Client: The target is a bacterial cupin type-2 domain-containing protein, possibly just one domain of it.

Target sequence: MKITNKLPVKNSKVNIKEKLELFHDYWNPRIVGELNGQYVKLAKFKGEFIWHKHEHEDELFLVIDGEFDMEFPDKTITVKEGEFLIVSAGVEHRSVARKEVSVLVFEPQSTINTGEVKNERTKEELETI

Starting nanobody: QVQLVESGGGSVQPGESLRLSCQASGRTFDIYMMAWYRQAPGKQRELVARIFKGGTKEYGDSAWGRFTISRDNTRNTVYLQMTSLNVEDTAVYYCNGVPALDEPGSGPPQYWGRGTQVTVSS

Here is the predicted structure of the unmutated complex.
Amino acid sequence: MKITNKLPVKNSKVNIKEKLELFHDYWNPRIVGELNGQYVKLAKFKGEFIWHKHEHEDELFLVIDGEFDMEFPDKTITVKEGEFLIVSAGVEHRSVARKEVSVLVFEPQSTINTGEVKNERTKEELETI
Amino acid sequence: QVQLVESGGGSVQPGESLRLSCQASGRTFDIYMMAWYRQAPGKQRELVARIFKGGTKEYGDSAWGRFTISRDNTRNTVYLQMTSLNVEDTAVYYCNGVPALDEPGSGPPQYWGRGTQVTVSS
Repeated sequence: MKITNKLPVKNSKVNIKEKLELFHDYWNPRIVGELNGQYVKLAKFKGEFIWHKHEHEDELFLVIDGEFDMEFPDKTITVKEGEFLIVSAGVEHRSVARKEVSVLVFEPQSTINTGEVKNERTKEELETI
Repeated sequence: QVQLVESGGGSVQPGESLRLSCQASGRTFDIYMMAWYRQAPGKQRELVARIFKGGTKEYGDSAWGRFTISRDNTRNTVYLQMTSLNVEDTAVYYCNGVPALDEPGSGPPQYWGRGTQVTVSS
């Protein structure tokens, strides 16, 4: 039986490091908070994601531990621990992590991880932890 | 393996209190997070409260302000102190434990108790 969790009530703290101990798979974000129609998600990356874009959503990627490359068609930006990058709506990109990286993702609740691409990497329903 | 055994359930009247206990045995040093869930008839199992190894506590909407989770590391026991109980708190309460995993790429198995019944009625 799959566990169905609700988000913690607001006005309570969330410890990110403790949440990151609850999962160890890659490219499968977990919801740890919500505000103003957006989710706060945690994910771990390793390897290469797919090229995709989000027609209507901006995405913030904040590195908690480690580092990764955000690849664009014409450039690559390395995002290190304590740094974040916002990918604007409509911009094609993919994340590449040589080693495991832990990332906070902040984005609208409508955002699907593979954007307009549908394949085996697509996560339409995310676990709340 | 970890075994979880709940106790402290029973029948009470509205406004009364109960304290649930969950005792863990076996390889308990692997347990990173302990939680209480509940399931009323015809409803999905829902989070009541959880406590992480580092001491952070989280509460579901139904528990906020009325229930307190705590733990006793020397007894490998987690508690749920329930106050101001009402009829809507009638459910089977389940203890849940989540181990810390060292291997990336998979979700951890979870441990569940058999549950303890709490009934609140006039």

Consultant: Every structure and binding verdict here comes from computation rather than measurement.

Client: Numbering each chain sequentially, what do the nanobody swaps Tyr32→Gln and Gln110→Tyr do?

Consultant: Tyr32 in CDR1 rests on target Glu18 and Glu21, and Gln110 in CDR3 on target Ile3. The mutant ranks better and becomes the parent. Gln32 only grazes target Glu21 and Leu22, while Tyr110 packs against and hydrogen-bonds to target Glu127. That new bond may explain the gain, though the swaps aren't separated.

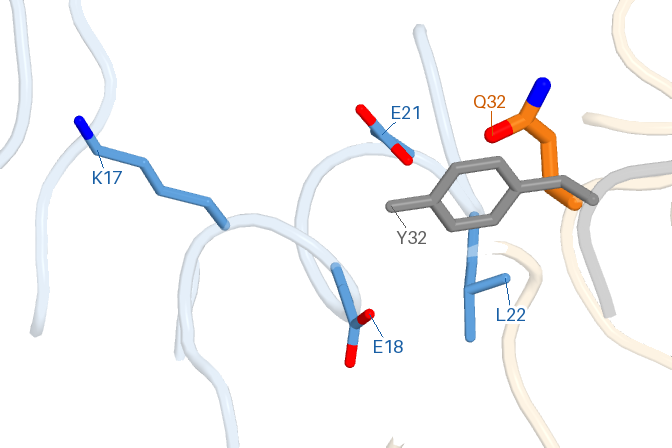
Tyr32→Gln near target Glu18, Glu21 and Leu22, with the old side chain gray, the new one orange and target residues blue. Here and below, any dashes link polar atoms that lie close in one sampled model; a bond that most other predictions lack is treated as absent in the text.

Client: What about Tyr59→Phe, Leu101→Gly and Asp102→Arg?

Consultant: Tyr59 in CDR2 has a backbone hydrogen bond with target Val9; the two CDR3 residues lack lasting contacts. This is a predicted gain, so all three carry forward. Phe59 keeps the bond, Gly101's backbone bonds to target His24, and Arg102 brushes that histidine. Glycine's flexibility may help the loop settle there.

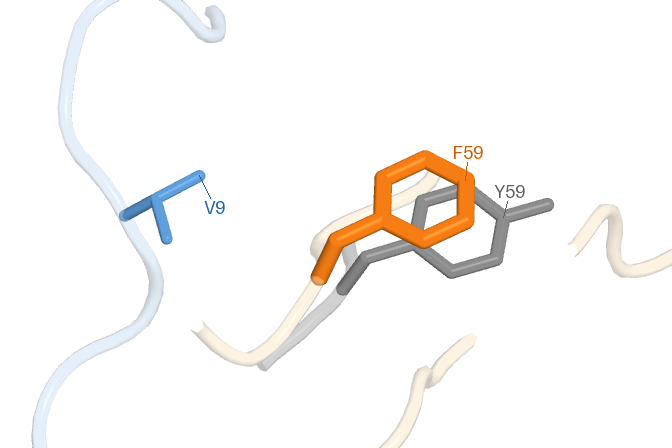
Tyr59→Phe beside target Val9.

Client: And Gly101→Tyr with Tyr110→Asn?

Consultant: Those residues bond to target His24 and Glu127, respectively. The mutant is expected to be a weaker binder. Tyr101 keeps its bond and packs on His24, but Asn110 loses hold, and the nanobody's Gly105 and Ser106 lose their backbone pairing with target His24, Ser106 also with Asp25. Either swap could be unsettling CDR3.

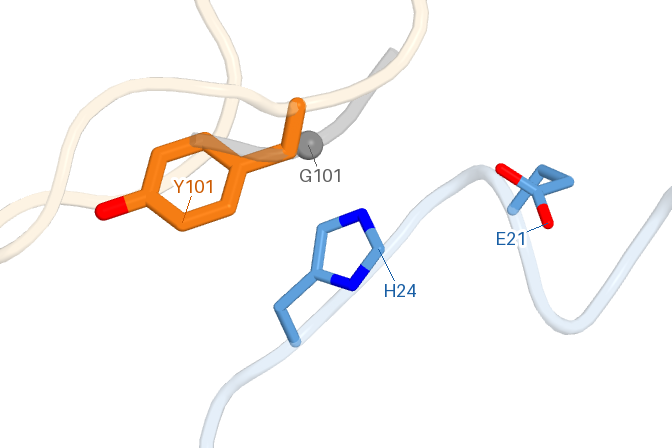
Gly101→Tyr near target Glu21 and His24.

Client: Suppose we revert two positions, with Phe59→Tyr and Tyr110→Gln?

Consultant: Phe59 pairs with the target's Val9 backbone, and Tyr110 holds target Glu127. Reverting ranks worse. Tyr59 preserves the pairing, whereas Gln110 finds no stable partner and the nanobody's Ser106 lets go of target His24. That points toward position 110, without isolating it.

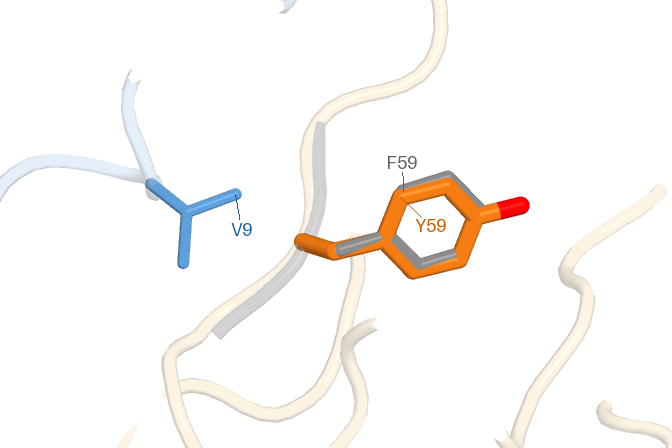
Phe59→Tyr beside target Val9.

Client: How do Phe52→Leu, Gly55→Arg and Gly101→Ser fare?

Consultant: Phe52 in CDR2 lies against Glu18, Lys19 and Leu22 on a target helix. Gly55 skims that Glu18, and Gly101 bonds to target His24. The predicted loss is large, with no reliable binding arrangement. Leucine may cover the helix less well than a flat ring, but replacing the glycines could also strain their loops.

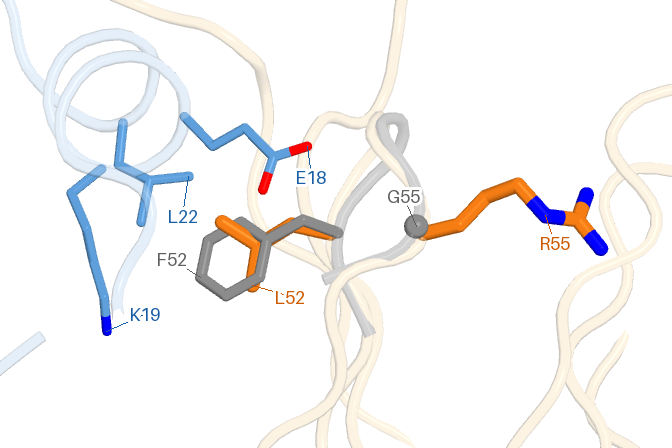
Phe52→Leu and Gly55→Arg, overlaid on the parent's pose near target Glu18, Lys19 and Leu22.

Client: What happens with Phe52→Tyr and Glu58→Trp?

Consultant: Phe52 covers that helix, while Glu58, also in CDR2, touches target Pro8 and forms a salt bridge with target Lys19. This mutant ranks far worse and has no trustworthy placement. Tryptophan cannot make the salt bridge, and tyrosine's hydroxyl may fit poorly.

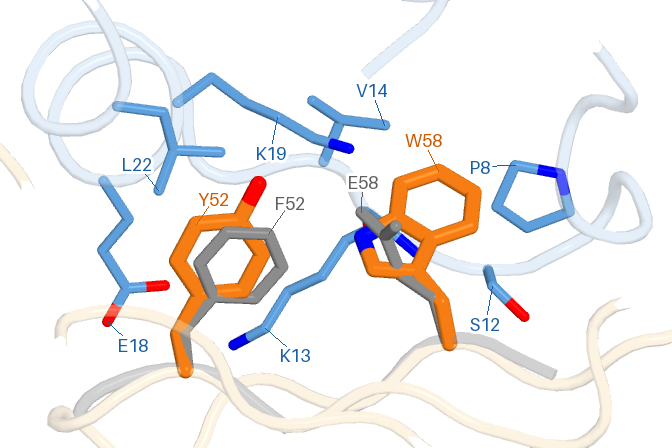
Glu58→Trp and Phe52→Tyr, overlaid on the parent's pose near target Pro8, Glu18, Lys19 and Leu22.

Client: And Phe52→Tyr alongside Arg50→Met and Arg102→Ser?

Consultant: Next to Phe52's helix contact, Arg50 sits near the similarly charged target Lys19; Arg102 brushes target His24. A much weaker binder is expected, and its position is unresolved. Tyr52 is the shared suspect in this mutant and the previous one, although each has other swaps.

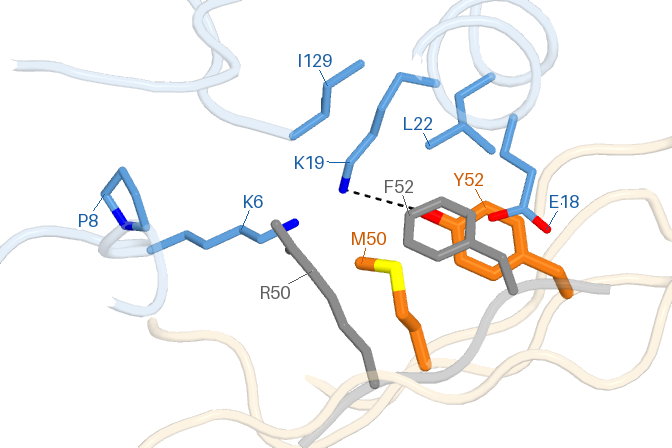
Phe52→Tyr and Arg50→Met among target Lys6, Glu18, Lys19, Leu22 and Ile129.

Client: What of Phe52→Trp, Ala100→Ile and Arg102→Ala?

Consultant: Phe52 sits on the target helix, and the other two lightly touch target His24. The result is a large predicted loss, without a dependable pose. Tryptophan may be too bulky, so an aromatic ring alone might not suffice, though the CDR3 swaps could contribute.

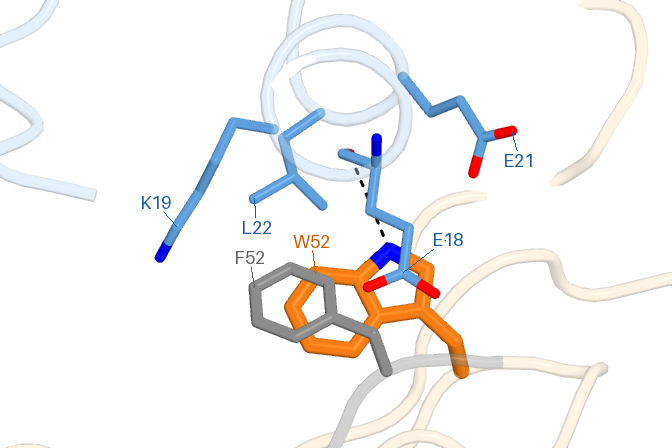
Phe52→Trp near target Glu18, Lys19, Glu21 and Leu22.

Client: How about Thr56→Ser, Phe59→Tyr and Tyr110→Asp?

Consultant: Thr56 in CDR2 rests on target Asn15 and bonds to target Glu18; Phe59 and Tyr110 hold target Val9 and Glu127. The mutant ranks far worse. Ser56 still bonds to Glu18, but the nanobody shifts, losing the Val9 and Glu127 bonds and its packing on target Pro8. Aspartate at 110 plausibly repels the glutamate that tyrosine held.

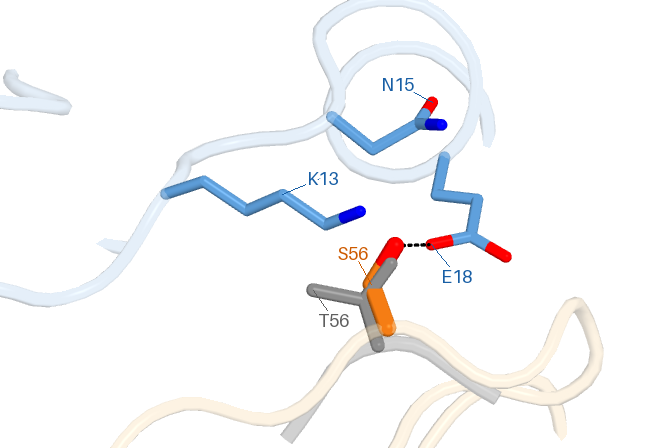
Thr56→Ser near target Lys13, Asn15 and Glu18.

Client: What comes of Phe59→Gly, Pro104→Tyr and Gly105→Ser?

Consultant: Phe59 and Gly105 pair with the target backbone at Val9 and His24, while Pro104 skims target His24 and Tyr26. This is a predicted loss. Both pairings disappear, Tyr104 makes no lasting contact, and the nanobody's Ser106 releases target His24 and Asp25. Proline and glycine probably shape CDR3 for these bonds, and Gly59 may loosen its own segment.

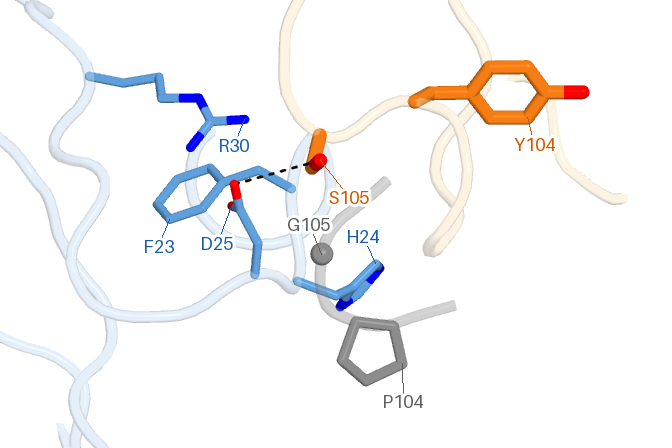
Gly105→Ser and Pro104→Tyr near target Phe23, His24 and Asp25, with the parent overlaid on the mutant's pose.

Client: And Met33→Ile, Phe59→Tyr and Pro109→Glu?

Consultant: Met33 in CDR1 packs against target Leu22, Phe59 bonds to target Val9, and Pro109 in CDR3 has no regular partner. The mutant is expected to be a far weaker binder. Ile33 still reaches Leu22, but the nanobody's Phe52 and Val98 no longer do. Tyr59 loses the Val9 bond, and Glu109 stays unengaged. Branched isoleucine may disrupt a hydrophobic cluster that flexible methionine accommodates.

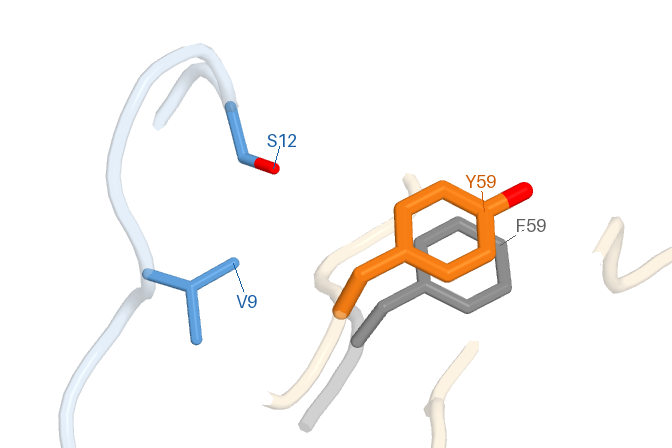
Phe59→Tyr near target Val9 and Ser12.

Client: What do Gly54→Ser, Thr56→Arg and Ala100→Val do?

Consultant: Gly54's backbone and Thr56 both bond to target Glu18, and Ala100 grazes target His24. Together the swaps rank far worse. Ser54 bonds to Glu18 and Arg56 forms a salt bridge with it, but the arginine also approaches target Lys19. The nanobody's Phe52 comes off that lysine, and Val100 loses touch with the target. Repulsion and crowding may outweigh the new bridge.

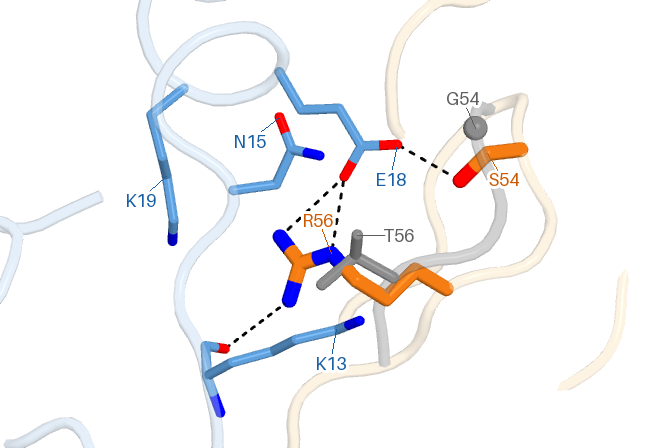
Thr56→Arg and Gly54→Ser near target Lys13, Asn15, Glu18 and Lys19.

Client: What about Glu58→Lys with Pro109→Asp?

Consultant: Glu58 touches target Pro8 and pairs with target Lys19, while Pro109 holds nothing. A large loss is predicted, and no convincing complex emerges. The likeliest cause is charge reversal at 58, which would turn attraction to Lys19 into repulsion.

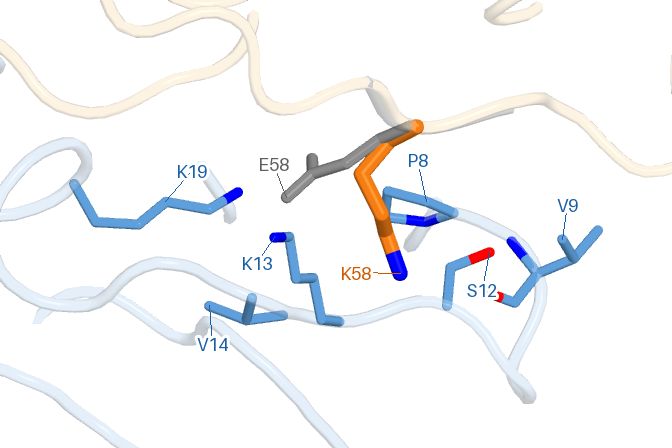
Glu58→Lys, overlaid on the parent's pose near target Pro8, Val9 and Lys19.

Client: How do Arg50→Gln, Lys53→Arg and Glu103→Ala fare?

Consultant: Arg50 sits close to target Lys19, Lys53 skims target Glu18, and Glu103 skims target His24. The mutant ranks better and becomes the parent. Gln50 hydrogen-bonds to target Lys6, Arg53 has no stable contact, and Ala103 still brushes His24. Framework Tyr37 and Gln44 gain bonds to target Lys6 and Asn5, while contacts at target Pro8 and Val9 are lost. Removing a positive charge near these lysines probably helps.

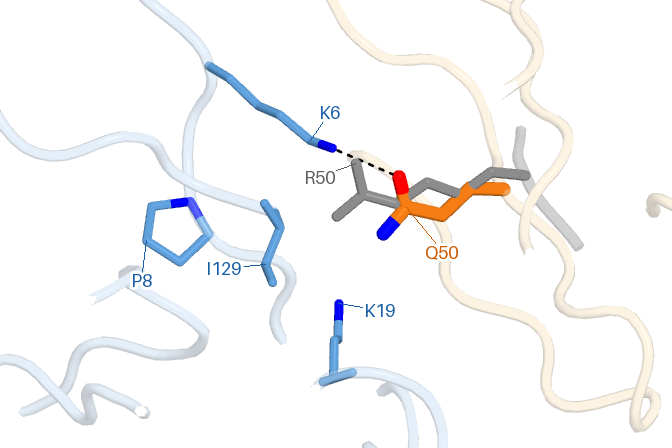
Arg50→Gln among target Lys6, Pro8, Lys19 and Ile129.

Client: And Lys57→Thr with Pro109→Glu?

Consultant: Lys57 in CDR2 only grazes target Ser12 and Lys13, and Pro109 remains unpartnered. This one is expected to be a stronger binder, so both swaps stay. Their own contacts hardly change and don't explain it, though the nanobody's Arg102 and Tyr110 now pack on target His24 and Lys2. Less positive charge may suit this lysine-rich surface. Evidently Glu109 is tolerable here, despite appearing in an earlier predicted loss.

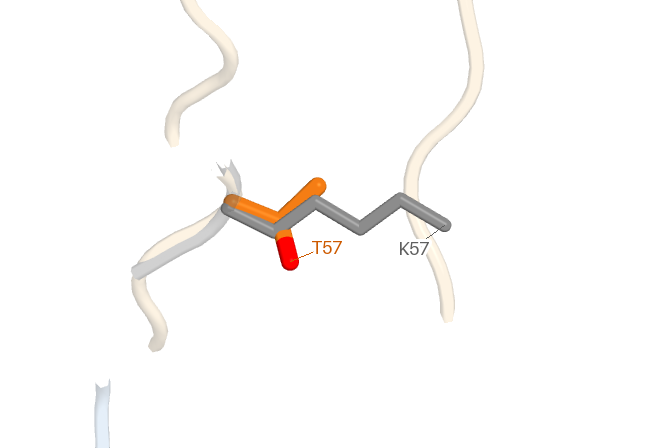
Lys57→Thr, with no target residue close enough to be drawn.

Client: What happens with Phe52→Glu, Val98→Phe and Gly105→Gln?

Consultant: Phe52 and CDR3's Val98 both pack on target Leu22, and Gly105 pairs with the target's His24 backbone. The mutant ranks far worse, with no credible docking position. Glutamate would put a negative charge beside target Glu18 and Leu22, while the other swaps may crowd the interface.

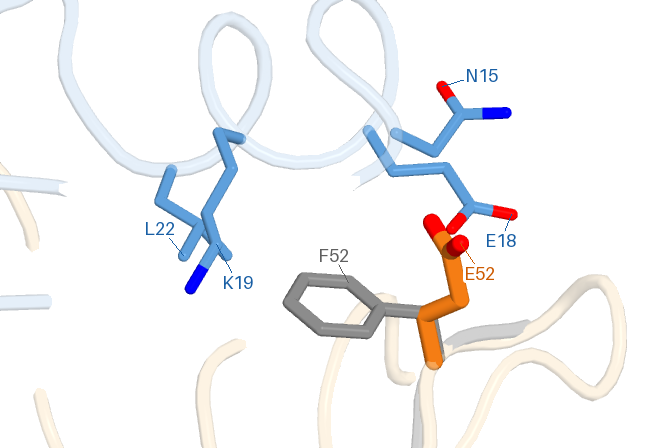
Phe52→Glu, overlaid on the parent's pose near target Glu18, Lys19 and Leu22.

Client: And Phe52→Arg, Gly54→Ala and Glu58→Arg?

Consultant: Phe52 covers the target helix, Gly54 brushes its Glu18, and Glu58 bridges to its Lys19 while resting on target Val9 and Ser12. The predicted loss is large, and the placement is uncertain. Two arginines near Lys19 would plausibly repel it, besides removing the ring and the salt bridge.

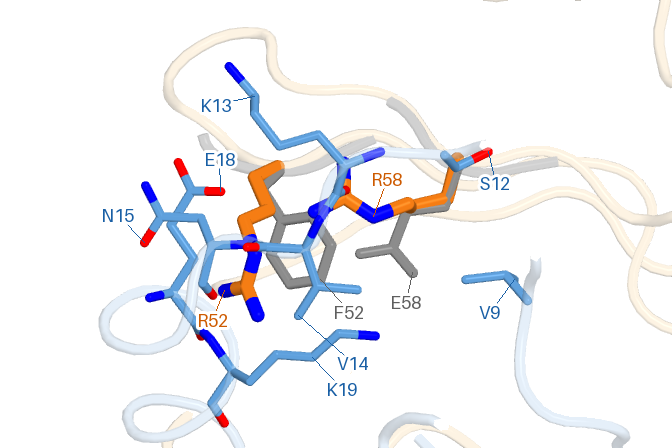
Glu58→Arg and Phe52→Arg, overlaid on the parent's pose near target Val9, Ser12, Glu18 and Lys19.

Client: Which design comes out best overall?

Consultant: The current parent, which ranks far better than the start and has a confidently predicted interface. It carries Tyr32→Gln, Arg50→Gln, Lys53→Arg, Lys57→Thr, Tyr59→Phe, Leu101→Gly, Asp102→Arg, Glu103→Ala, Pro109→Glu and Gln110→Tyr.

Final sequence: QVQLVESGGGSVQPGESLRLSCQASGRTFDIQMMAWYRQAPGKQRELVAQIFRGGTTEFGDSAWGRFTISRDNTRNTVYLQMTSLNVEDTAVYYCNGVPAGRAPGSGPEYYWGRGTQVTVSS

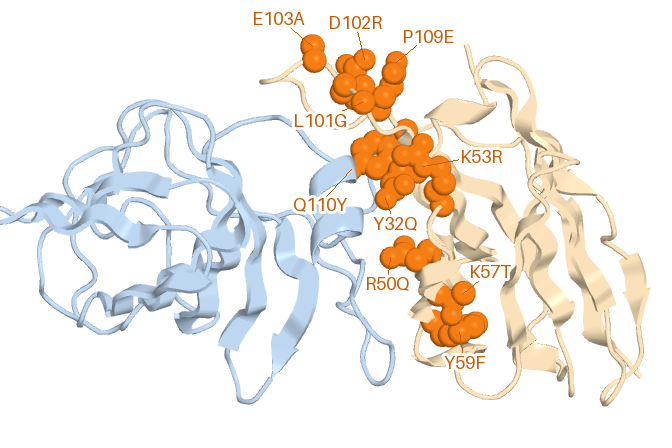
The final complex, with the target pale blue, the nanobody pale orange and side chains that differ from the start as orange spheres.

Client: So what does this target want from a binder?

Consultant: The predictions favor a hydrophobic cluster of nanobody Phe52, Met33 and Val98 around target Leu22. Polar partners surround it: Glu58 for target Lys19, Thr56 for target Glu18, Gln32 and Arg53 for target Glu21, and neutral Gln50 for target Lys6.

They also favor a CDR3 that lets Gly105 and Ser106 pair with the target backbone at His24 and Asp25, and a tyrosine at 110 to reach target Glu127. Framework Tyr37, Gln44, Arg45 and Trp112 hold the target's N-terminal stretch.

They argue against replacing Phe52, removing the acid at 58, placing positive charge near target Lys19, or disturbing Pro104 and Gly105. Every mutant combines swaps, so each preference for a single position remains an inference.